Client: The target is a NusG-like N-terminal domain-containing protein from unclassified Acidobacteriota: MTSGIDTIPGTNGFPWLAVQTRSRYENFAASHLRGIGYQVFLPTYKCRRHWSDRVKESDLPLFPGYLFCRFNPSNRLPILTTPGVIQVVGIGKKPVPVDDSEITAIQTLVRSGLPGRPWAFSHVGQRVRVERGPLTGVEGILTGFRGRQRLVLSVTLLQRSVAVEVDGAWVKVMPSGSPATALSAAVAAGPNSSRSLWPHLSQPYHRVANVVQVSYRGKQQDEAQMTGTRAQAKFDQGESTT

The starting minibinder has 75 residues: EKDVEYNLQLLIYEKDGKYYVDYNNLVYDDDDDDDVTEGTVELEIIADGKELRITFSDGVVFYVDLDTAEVRREQ

A model of the two together, with the target as the first chain:
């Protein structure tokens, strides 16, 4: 699909790039970047958390510590000076664009309203195209676990994925390349390009079992012993920052 | 003591018949949505590789069944 006009996803002419942020600064950084004129995609999912006498629903990043932004990779200083931004993702110091089809697939998932969740990067499963339902047109890896079928969508540069439960009747197996062959090709993309951005993961996974969220309200004792510690607090001035 | 929200996200995967866990543990100040710190958490795989024991810094313990993802809190 090529034309000289607005047929490419993200029609402003710049690629999508991944921007690494500090944990929980994704929304702050996204809001700042939008405010100075950038096109930003911060995909989220809803997470139900159990507090004492109620259930709270929160929006959490599908890719914790990352957002996606269209900008000129040669002019990244405004990105890097945004509070909460650590770096622009790439190889060494060279920014590397995210594949537009990967971003489009995740945008389709978010717009569908289906409950996506963070998932370990894996090529284990069958390559499929969704032919029916709210994800029609999306391609990904179909995997089964404990009788449930999930469509796995990946951002290869980040070595991270998201997953969504799907009806197997929605998908059609892609005719080329076995899942094992696709996995081997992904692993052989180059040593440095396959480096995990998760600190405890160094190699491809055969199967992603689950994503689990544990949340609760509790007590933190270090505040009682930390009076006078440097802290930025809206109300108490002595609030801990660690 | 202050009131906080502990928020642990676990990514459970299987390789060669063994379970592995990656995680992100954040502690949110209940009084300020924008105050967050990285928390410490102790994770131990127990029950012959079938269960994860999670000990938060305030001493609260949870268990996760690595096959079913069911979560239970120790009393």
């Amino acid at each position: 699909m090529t034309s000289g006009i607005d047929t490419i996803p993200g029609t402003n002419g710049f690629p999508w790039l991944a921007v690494q942020t500090r944990s929980r600064y994704e929304n702050f950084a996204a809001s700042h970047l939008r405010g100075i004129g950038y096109q930003v995609f911060l995909p989220t999912y809803k997470c139900r958390r159990h507090w004492s006498d109620r259930v709270k629903e929160s929006d959490l990043p599908l890719f914790p510590g990352y957002l996606f932004c269209r900008f000129n990779p040669s002019n990244r200083l405004p990105i890097l000076t945004t509070p909460g931004v650590i770096q622009v993702v790439g190889i060494g110091k060279k920014p590397v664009p995210v594949d537009d089809s990967e971003i489009t697939a995740i945008q389709t998932l978010v717009r569908s309203g289906l409950p996506g969740r963070p998932w370990a990067f894996s090529h284990v499963g069958q390559r499929v195209r969704v032919e029916r339902g709210p994800l029609t047109g999306v391609e990904g890896i179909l995997t089964g676990f404990r009788g449930r079928q999930r469509l796995v969508l990946s951002v290869t540069l980040l070595q991270r994925s998201v997953a969504v439960e799907v009806d197997g009747a929605w998908v059609k197996v892609m005719p080329s390349g076995s899942p094992a062959t696709a996995l081997s090709a992904a692993v052989a993309a180059g040593p440095n390009s396959s480096r995990s951005l998760w600190p405890h993961l160094s190699q491809p996974y055969h199967r992603v079992a689950n994503v689990v969220q544990v949340s609760y309200r509790g007590k933190q004792q270090d505040e009682a012993q930390m009076t006078g510690t440097r802290a930025q607090a809206k109300f108490d001035q002595g609030e801990s920052t660690t | 003591e202050k009131d906080v929200e502990y928020n642990l996200q676990l990514l459970i995967y299987e390789k060669d018949g063994k379970y592995y866990v990656d995680y992100n543990n954040l502690v949110y100040d209940d009084d300020d949505d924008d105050d967050v710190t990285e928390g410490t958490v102790e994770l131990e795989i127990i029950a012959d590789g079938k269960e994860l024991r999670i000990t938060f810094s305030d001493g609260v313990v949870f268990y996760v069944d690595l096959d079913t993802a069911e979560v239970r809190r120790e009393q």

Where does it sit?

Consultant: Its first strand pairs, backbone to backbone, with the target stretch from R207 to Q220. Binder F56, F62, V64 and V71 cover target V212, V214 and Y216, while binder D3 and D30 form salt bridges with target K219 and R217. All structures and outcomes here are computed, with nothing measured experimentally.

Client: Each candidate carries substitutions in the incumbent, the best binder so far. What about Y6F with D33P?

Consultant: Y6 pairs with target Y216, rests against Y216 and G218, and hydrogen-bonds to the K219 backbone. Loop residue D33 has no steady partner. Predicted binding is essentially unchanged, so the incumbent stays. F6 keeps the pairing and packing without the K219 bond, suggesting the hydroxyl is dispensable. P33 only grazes target R24 and Y25.

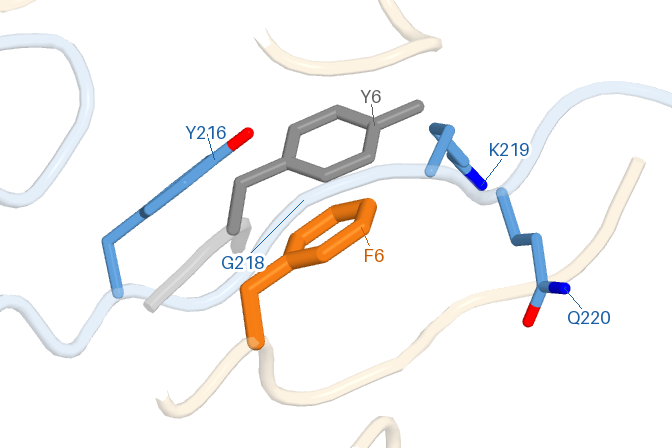
Y6F near target Y216, G218 and K219, with the old side chain gray, the new one orange and the target blue. Here and below, any dashes link polar atoms that lie close in one sampled model; the text follows the consensus of the predictions, so the two can differ.

Client: And Y6F with E42T?

Consultant: Y6 has those same contacts, and E42, in the fourth strand, has no stable one. This candidate comes out far ahead in the prediction and becomes the incumbent. F6 still lies against target Y216, and T42 stays off the interface. The binder shifts, gaining salt bridges from D3 to target R217 and from E5 to target R24. Since Y6F also appears in the unchanged candidate, E42T may help indirectly, but the contacts do not show how.

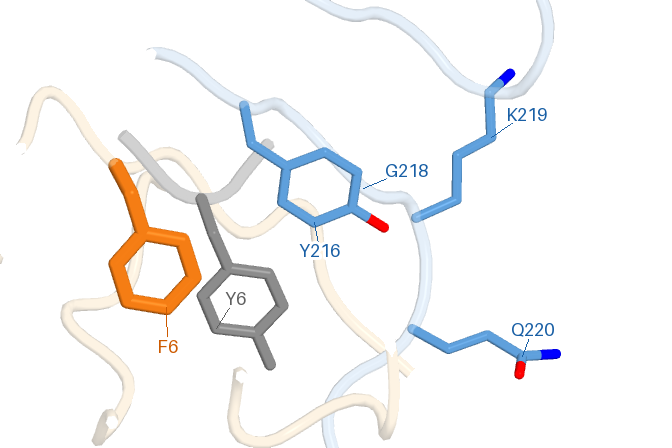
Y6F beside target Y216, G218 and K219.

Client: What do N7V and G17V do?

Consultant: First-strand N7 hydrogen-bonds to target S215, and loop residue G17 makes a backbone bond with target F235. The pair is expected to reduce affinity sharply, and no reliable complex emerges. Valine cannot replace asparagine's side-chain bond, and it may strain a loop suited to glycine.

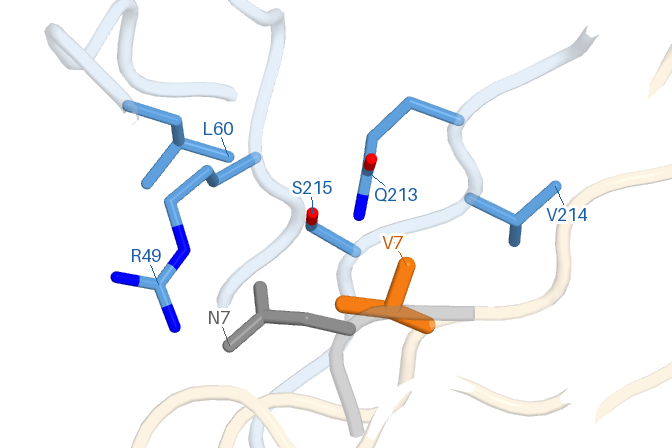
N7V with target Q213, V214 and S215.

Client: How about K2R and D34E, which both preserve charge?

Consultant: K2 pairs with target Q220 through its backbone, while D34 sits in a loop without a lasting contact. Predicted binding is much weaker. R2 adds a hydrogen bond to Q220 and E34 remains free, so local contacts do not explain it. Elsewhere the binder moves, and its L11 leaves target V208.

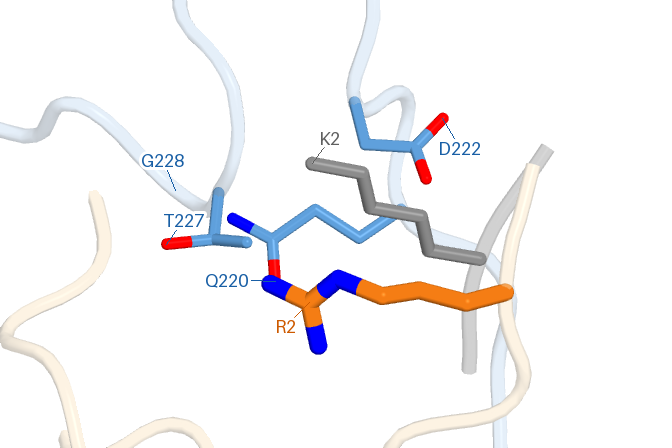
K2R near target Q220 and D222.

Client: What happens with D3E and Y23N?

Consultant: D3 forms a salt bridge with target R217, and second-strand Y23 just brushes target W198. The candidate falls far behind in the prediction, with no trustworthy placement. Glutamate keeps the charge, so its extra length or the loss of Y23's ring could be responsible.

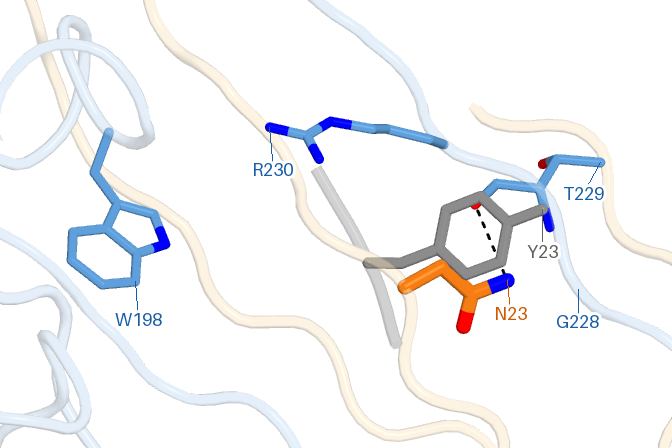
Y23N near target W198 and R230.

Client: And E14Y with Y20L?

Consultant: E14 pairs with the backbone of target R207, and Y20, on the second strand, lies against target Q232. Predicted binding is considerably weaker. Y14 preserves the pairing, but L20 merely skims target H206, and binder E5 and Q9 lose target R24 and W198. The smaller side chain at 20 may support this arrangement less well, though E14Y could contribute.

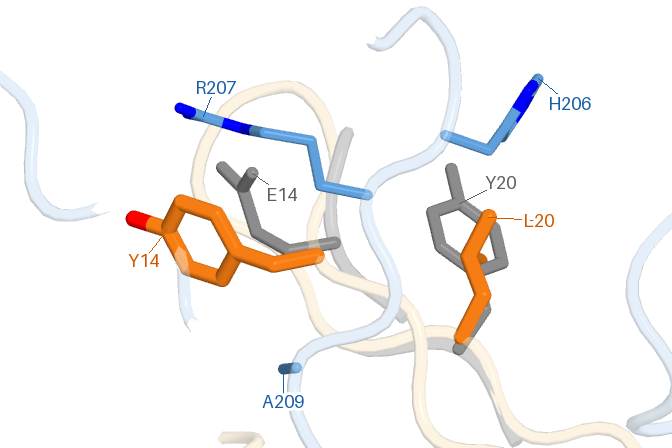
E14Y and Y20L with target H206, R207 and A209.

Client: What about K15I and D22Q?

Consultant: K15 leans on target H206. Second-strand D22 contacts target W198 and H200, hydrogen-bonding to the histidine. These substitutions are expected to reduce affinity greatly. I15 still reaches H206, while Q22 keeps only W198, and the binder's salt bridges to target R217 and R24 disappear. The short carboxylate may suit the histidine better.

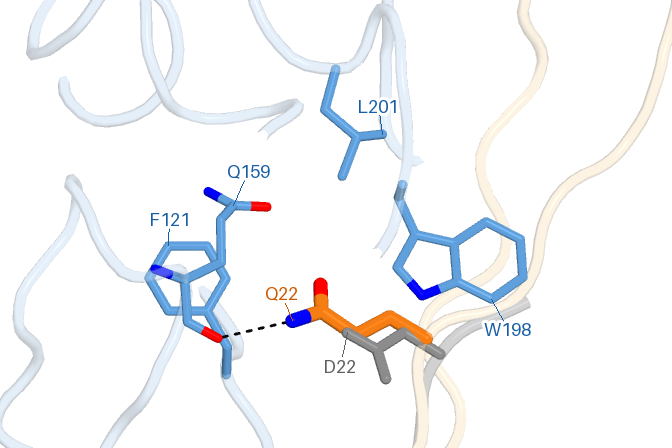
D22Q among target F121, W198 and L201.

Client: How do V36E and D58N fare?

Consultant: Third-strand V36 has no regular partner, while loop residue D58 packs against target Y216 and hydrogen-bonds to it. In the prediction, this candidate comes out a long way behind. N58 bonds to Y216 and the target K219 backbone but loses the packing, and E36 finds nothing. The lost packing may matter, as may extra charge beside an already acidic binder loop.

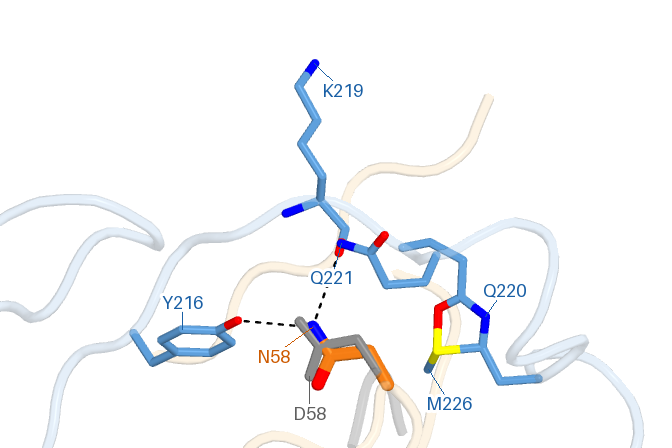
D58N beside target Y216, K219 and Q220.

Client: And G17A with V41A?

Consultant: G17 has its backbone bond to target F235, and V41 is in a loop with no steady target contact. Predicted binding is far weaker, and the model cannot settle on a complex. Both candidates replacing G17 behave this way, hinting that the loop needs glycine, although each has a second substitution.

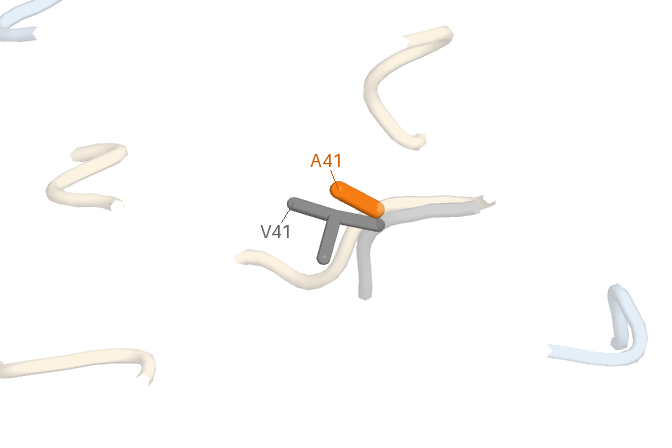
V41A, with no target residue close enough to be drawn.

Client: What comes of Q9L and L10W?

Consultant: Both are in the pairing strand. Q9 touches target W198, and L10 both pairs with and rests on target V212. A large reduction in affinity is expected, with no dependable binding arrangement. Tryptophan may be too bulky against V212, but Q9L's share is unknown.

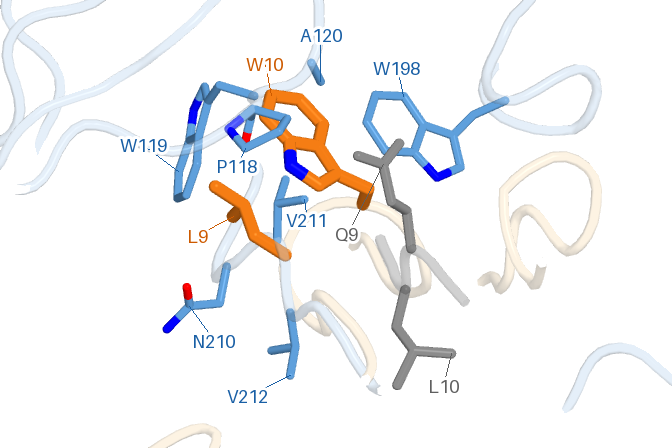
Q9L and L10W near target W119, W198 and V212.

Client: What about N24L with D33P?

Consultant: Second-strand N24 hydrogen-bonds to the backbone of target L197, and D33 still lacks a stable partner. The pair is expected to enhance affinity, and this candidate is the new incumbent. In a shifted pose, L24 nestles against target P118, W119 and A120, while P33 meets target W51 and K56. Burying nonpolar surface plausibly outweighs the lost hydrogen bond. D33P brings no gain in its earlier pairing, but that background differs, so the credit cannot be divided.

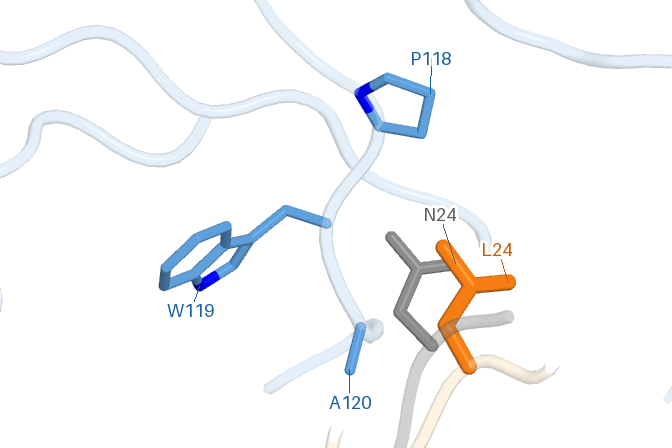
N24L against target P118, W119 and A120.

Client: On that incumbent, what do D3S and L10Q do?

Consultant: D3 now forms its salt bridge with target K219, and L10 still covers target V212. Predicted binding is very much weaker, and the binder's position becomes uncertain. Serine removes the charge, and glutamine puts a polar group against valine. Together with L10W, this suggests position 10 wants a medium-sized hydrophobic side chain.

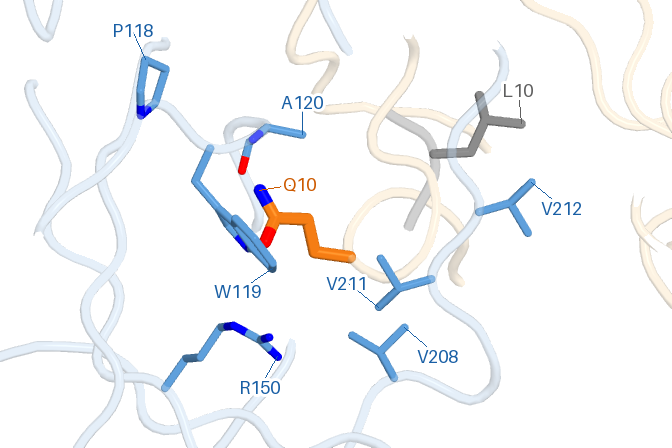
L10Q near target W119, V211 and V212.

Client: And E1R with F62L?

Consultant: E1 makes only glancing contact with target Q220 and D222. F62, in the sixth strand, spans target V214 and Y216. The prediction puts this candidate far behind. R1 gains a backbone bond to D222, but L62 reaches only V214, and binder F56 loses that valine. Leucine is probably too small to cover both target residues.

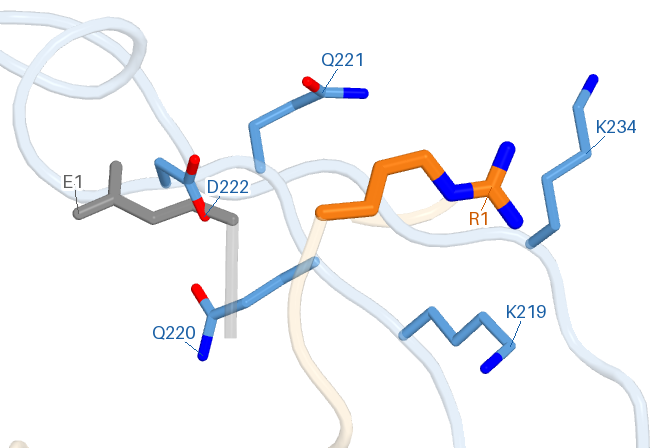
E1R near target K219, Q220 and D222.

Client: How about L8M and Q9M?

Consultant: L8 makes backbone bonds to target Q213 and V214. Q9 lies against target W119 and hydrogen-bonds to the A120 backbone. The two methionines are expected to reduce affinity substantially. M8 retains only the V214 pairing, and M9 moves to target Q213. Like leucine, methionine lacks glutamine's amide, which may help hold this strand beside target W119 and A120.

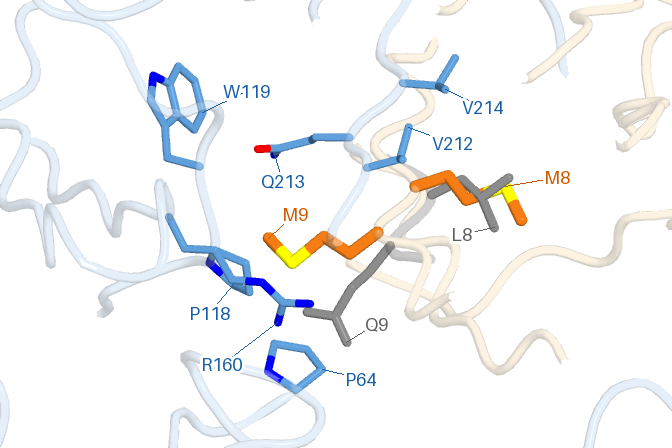
L8M and Q9M with target W119, Q213 and V214.

Client: What happens with L11M and T42Y?

Consultant: L11 sits against target W119, A120 and V211, while T42 has no consistent contact. Predicted binding is much weaker. M11 touches target R160 instead, Y42 barely reaches target Q232, and binder Q9 loses its bond to A120. Branched leucine may fit that nonpolar patch better, though T42Y could also drive the shift.

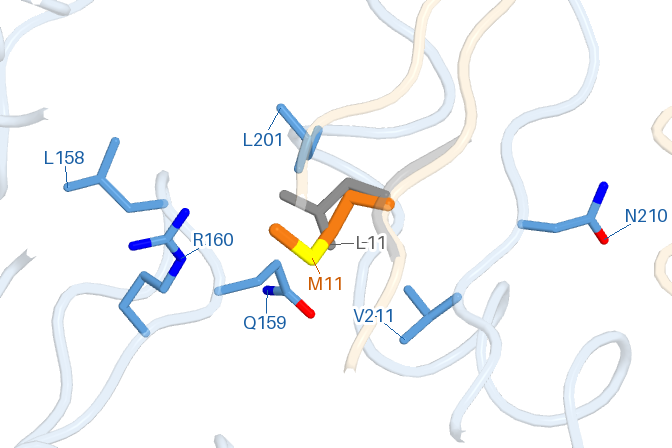
L11M near target Q159, R160 and V211.

Client: And I45Q with G59N?

Consultant: Fourth-strand I45 only brushes target K234 and D236, and sixth-strand G59 has no steady partner. This one comes out far behind in the prediction. Q45 gains target F235 and N59 gains nothing, while binder Q9 loses target W119 and A120. The substituted residues' contacts do not account for this, and the binder's own sheet may be disturbed.

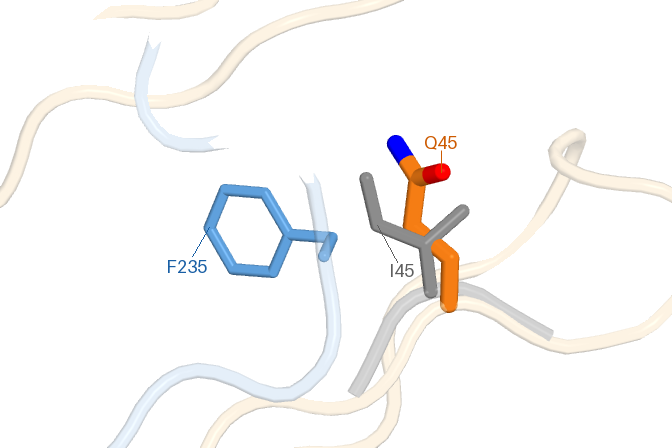
I45Q beside target F235.

Client: What do D3F and I45V give?

Consultant: D3 has its salt bridge to target K219, and I45 its marginal contacts. Predicted binding is weaker by a wide margin. F3 lies along target R217 and K219 without pairing with their charges, and V45 makes no lasting contact. Candidates with glutamate, serine or phenylalanine at 3 all lose ground, consistent with a preference for a short acid, though none isolates it.

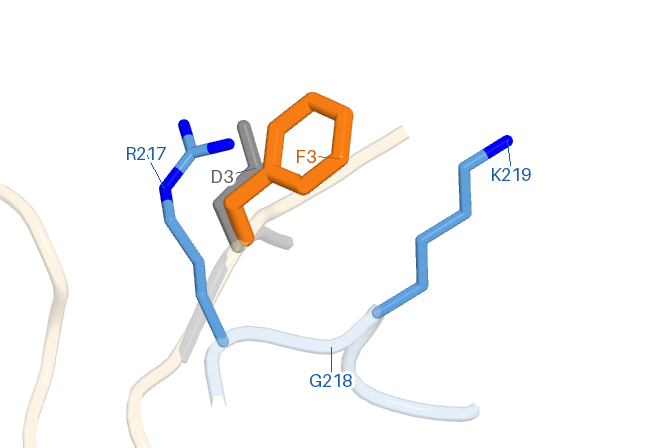
D3F with target R217, G218 and K219.

Client: And E1G with Y23P?

Consultant: E1 grazes target Q220 and D222, and Y23 now rests on target R195 and A231. The pair is expected to reduce affinity greatly. G1 stays peripheral, P23 moves to target A233 and K234, and binder Q9 again loses target W119 and A120. Proline may distort the strand carrying L24, and, like asparagine, it lacks tyrosine's aromatic surface.

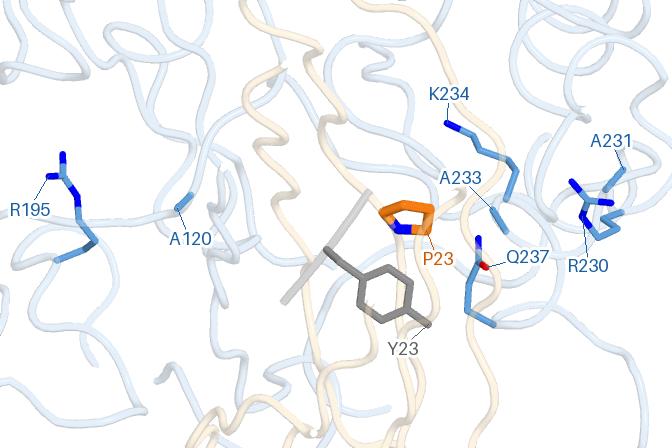
Y23P among target R195, A231, A233 and K234.

Client: Which design is best overall?

Consultant: The one carrying Y6F, E42T, N24L and D33P. It comes out far ahead of the start in the prediction, with a confidently modelled interface.

Its sequence is: EKDVEFNLQLLIYEKDGKYYVDYLNLVYDDDDPDDVTEGTVTLEIIADGKELRITFSDGVVFYVDLDTAEVRREQ

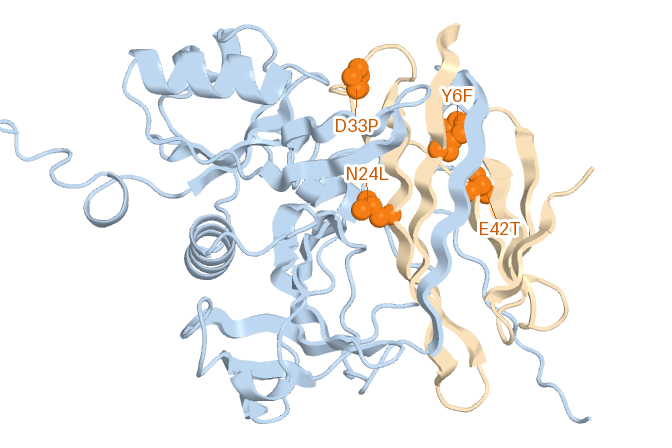
The final complex, with the target pale blue, the binder pale orange and side chains that differ from the start as orange spheres.

Client: So what does this target want from a binder?

Consultant: The predictions favor a strand whose positions 2, 4, 6, 8, 10 and 12 pair with the target backbone from Q220 to A209. Target V212, V214 and Y216 call for nonpolar cover: leucine at binder 10 and aromatic rings at 6 and 62, with no need for a hydroxyl at 6. Leucines at binder 11 and 24 suit the patch around target W119 and A120.

Around these, the favored design has aspartate at 3 for target K219, asparagine at 7 for target S215, and glutamine at 9 for the target A120 backbone. It also keeps glycine at 17, tyrosine at 23, proline at 33 and threonine at 42.

The predictions argue against bulky or polar residues at 10, a smaller side chain at 62, proline in the second strand, and assuming that a conservative or distant substitution is harmless. Because every candidate changes two residues, these preferences for individual positions remain inferences.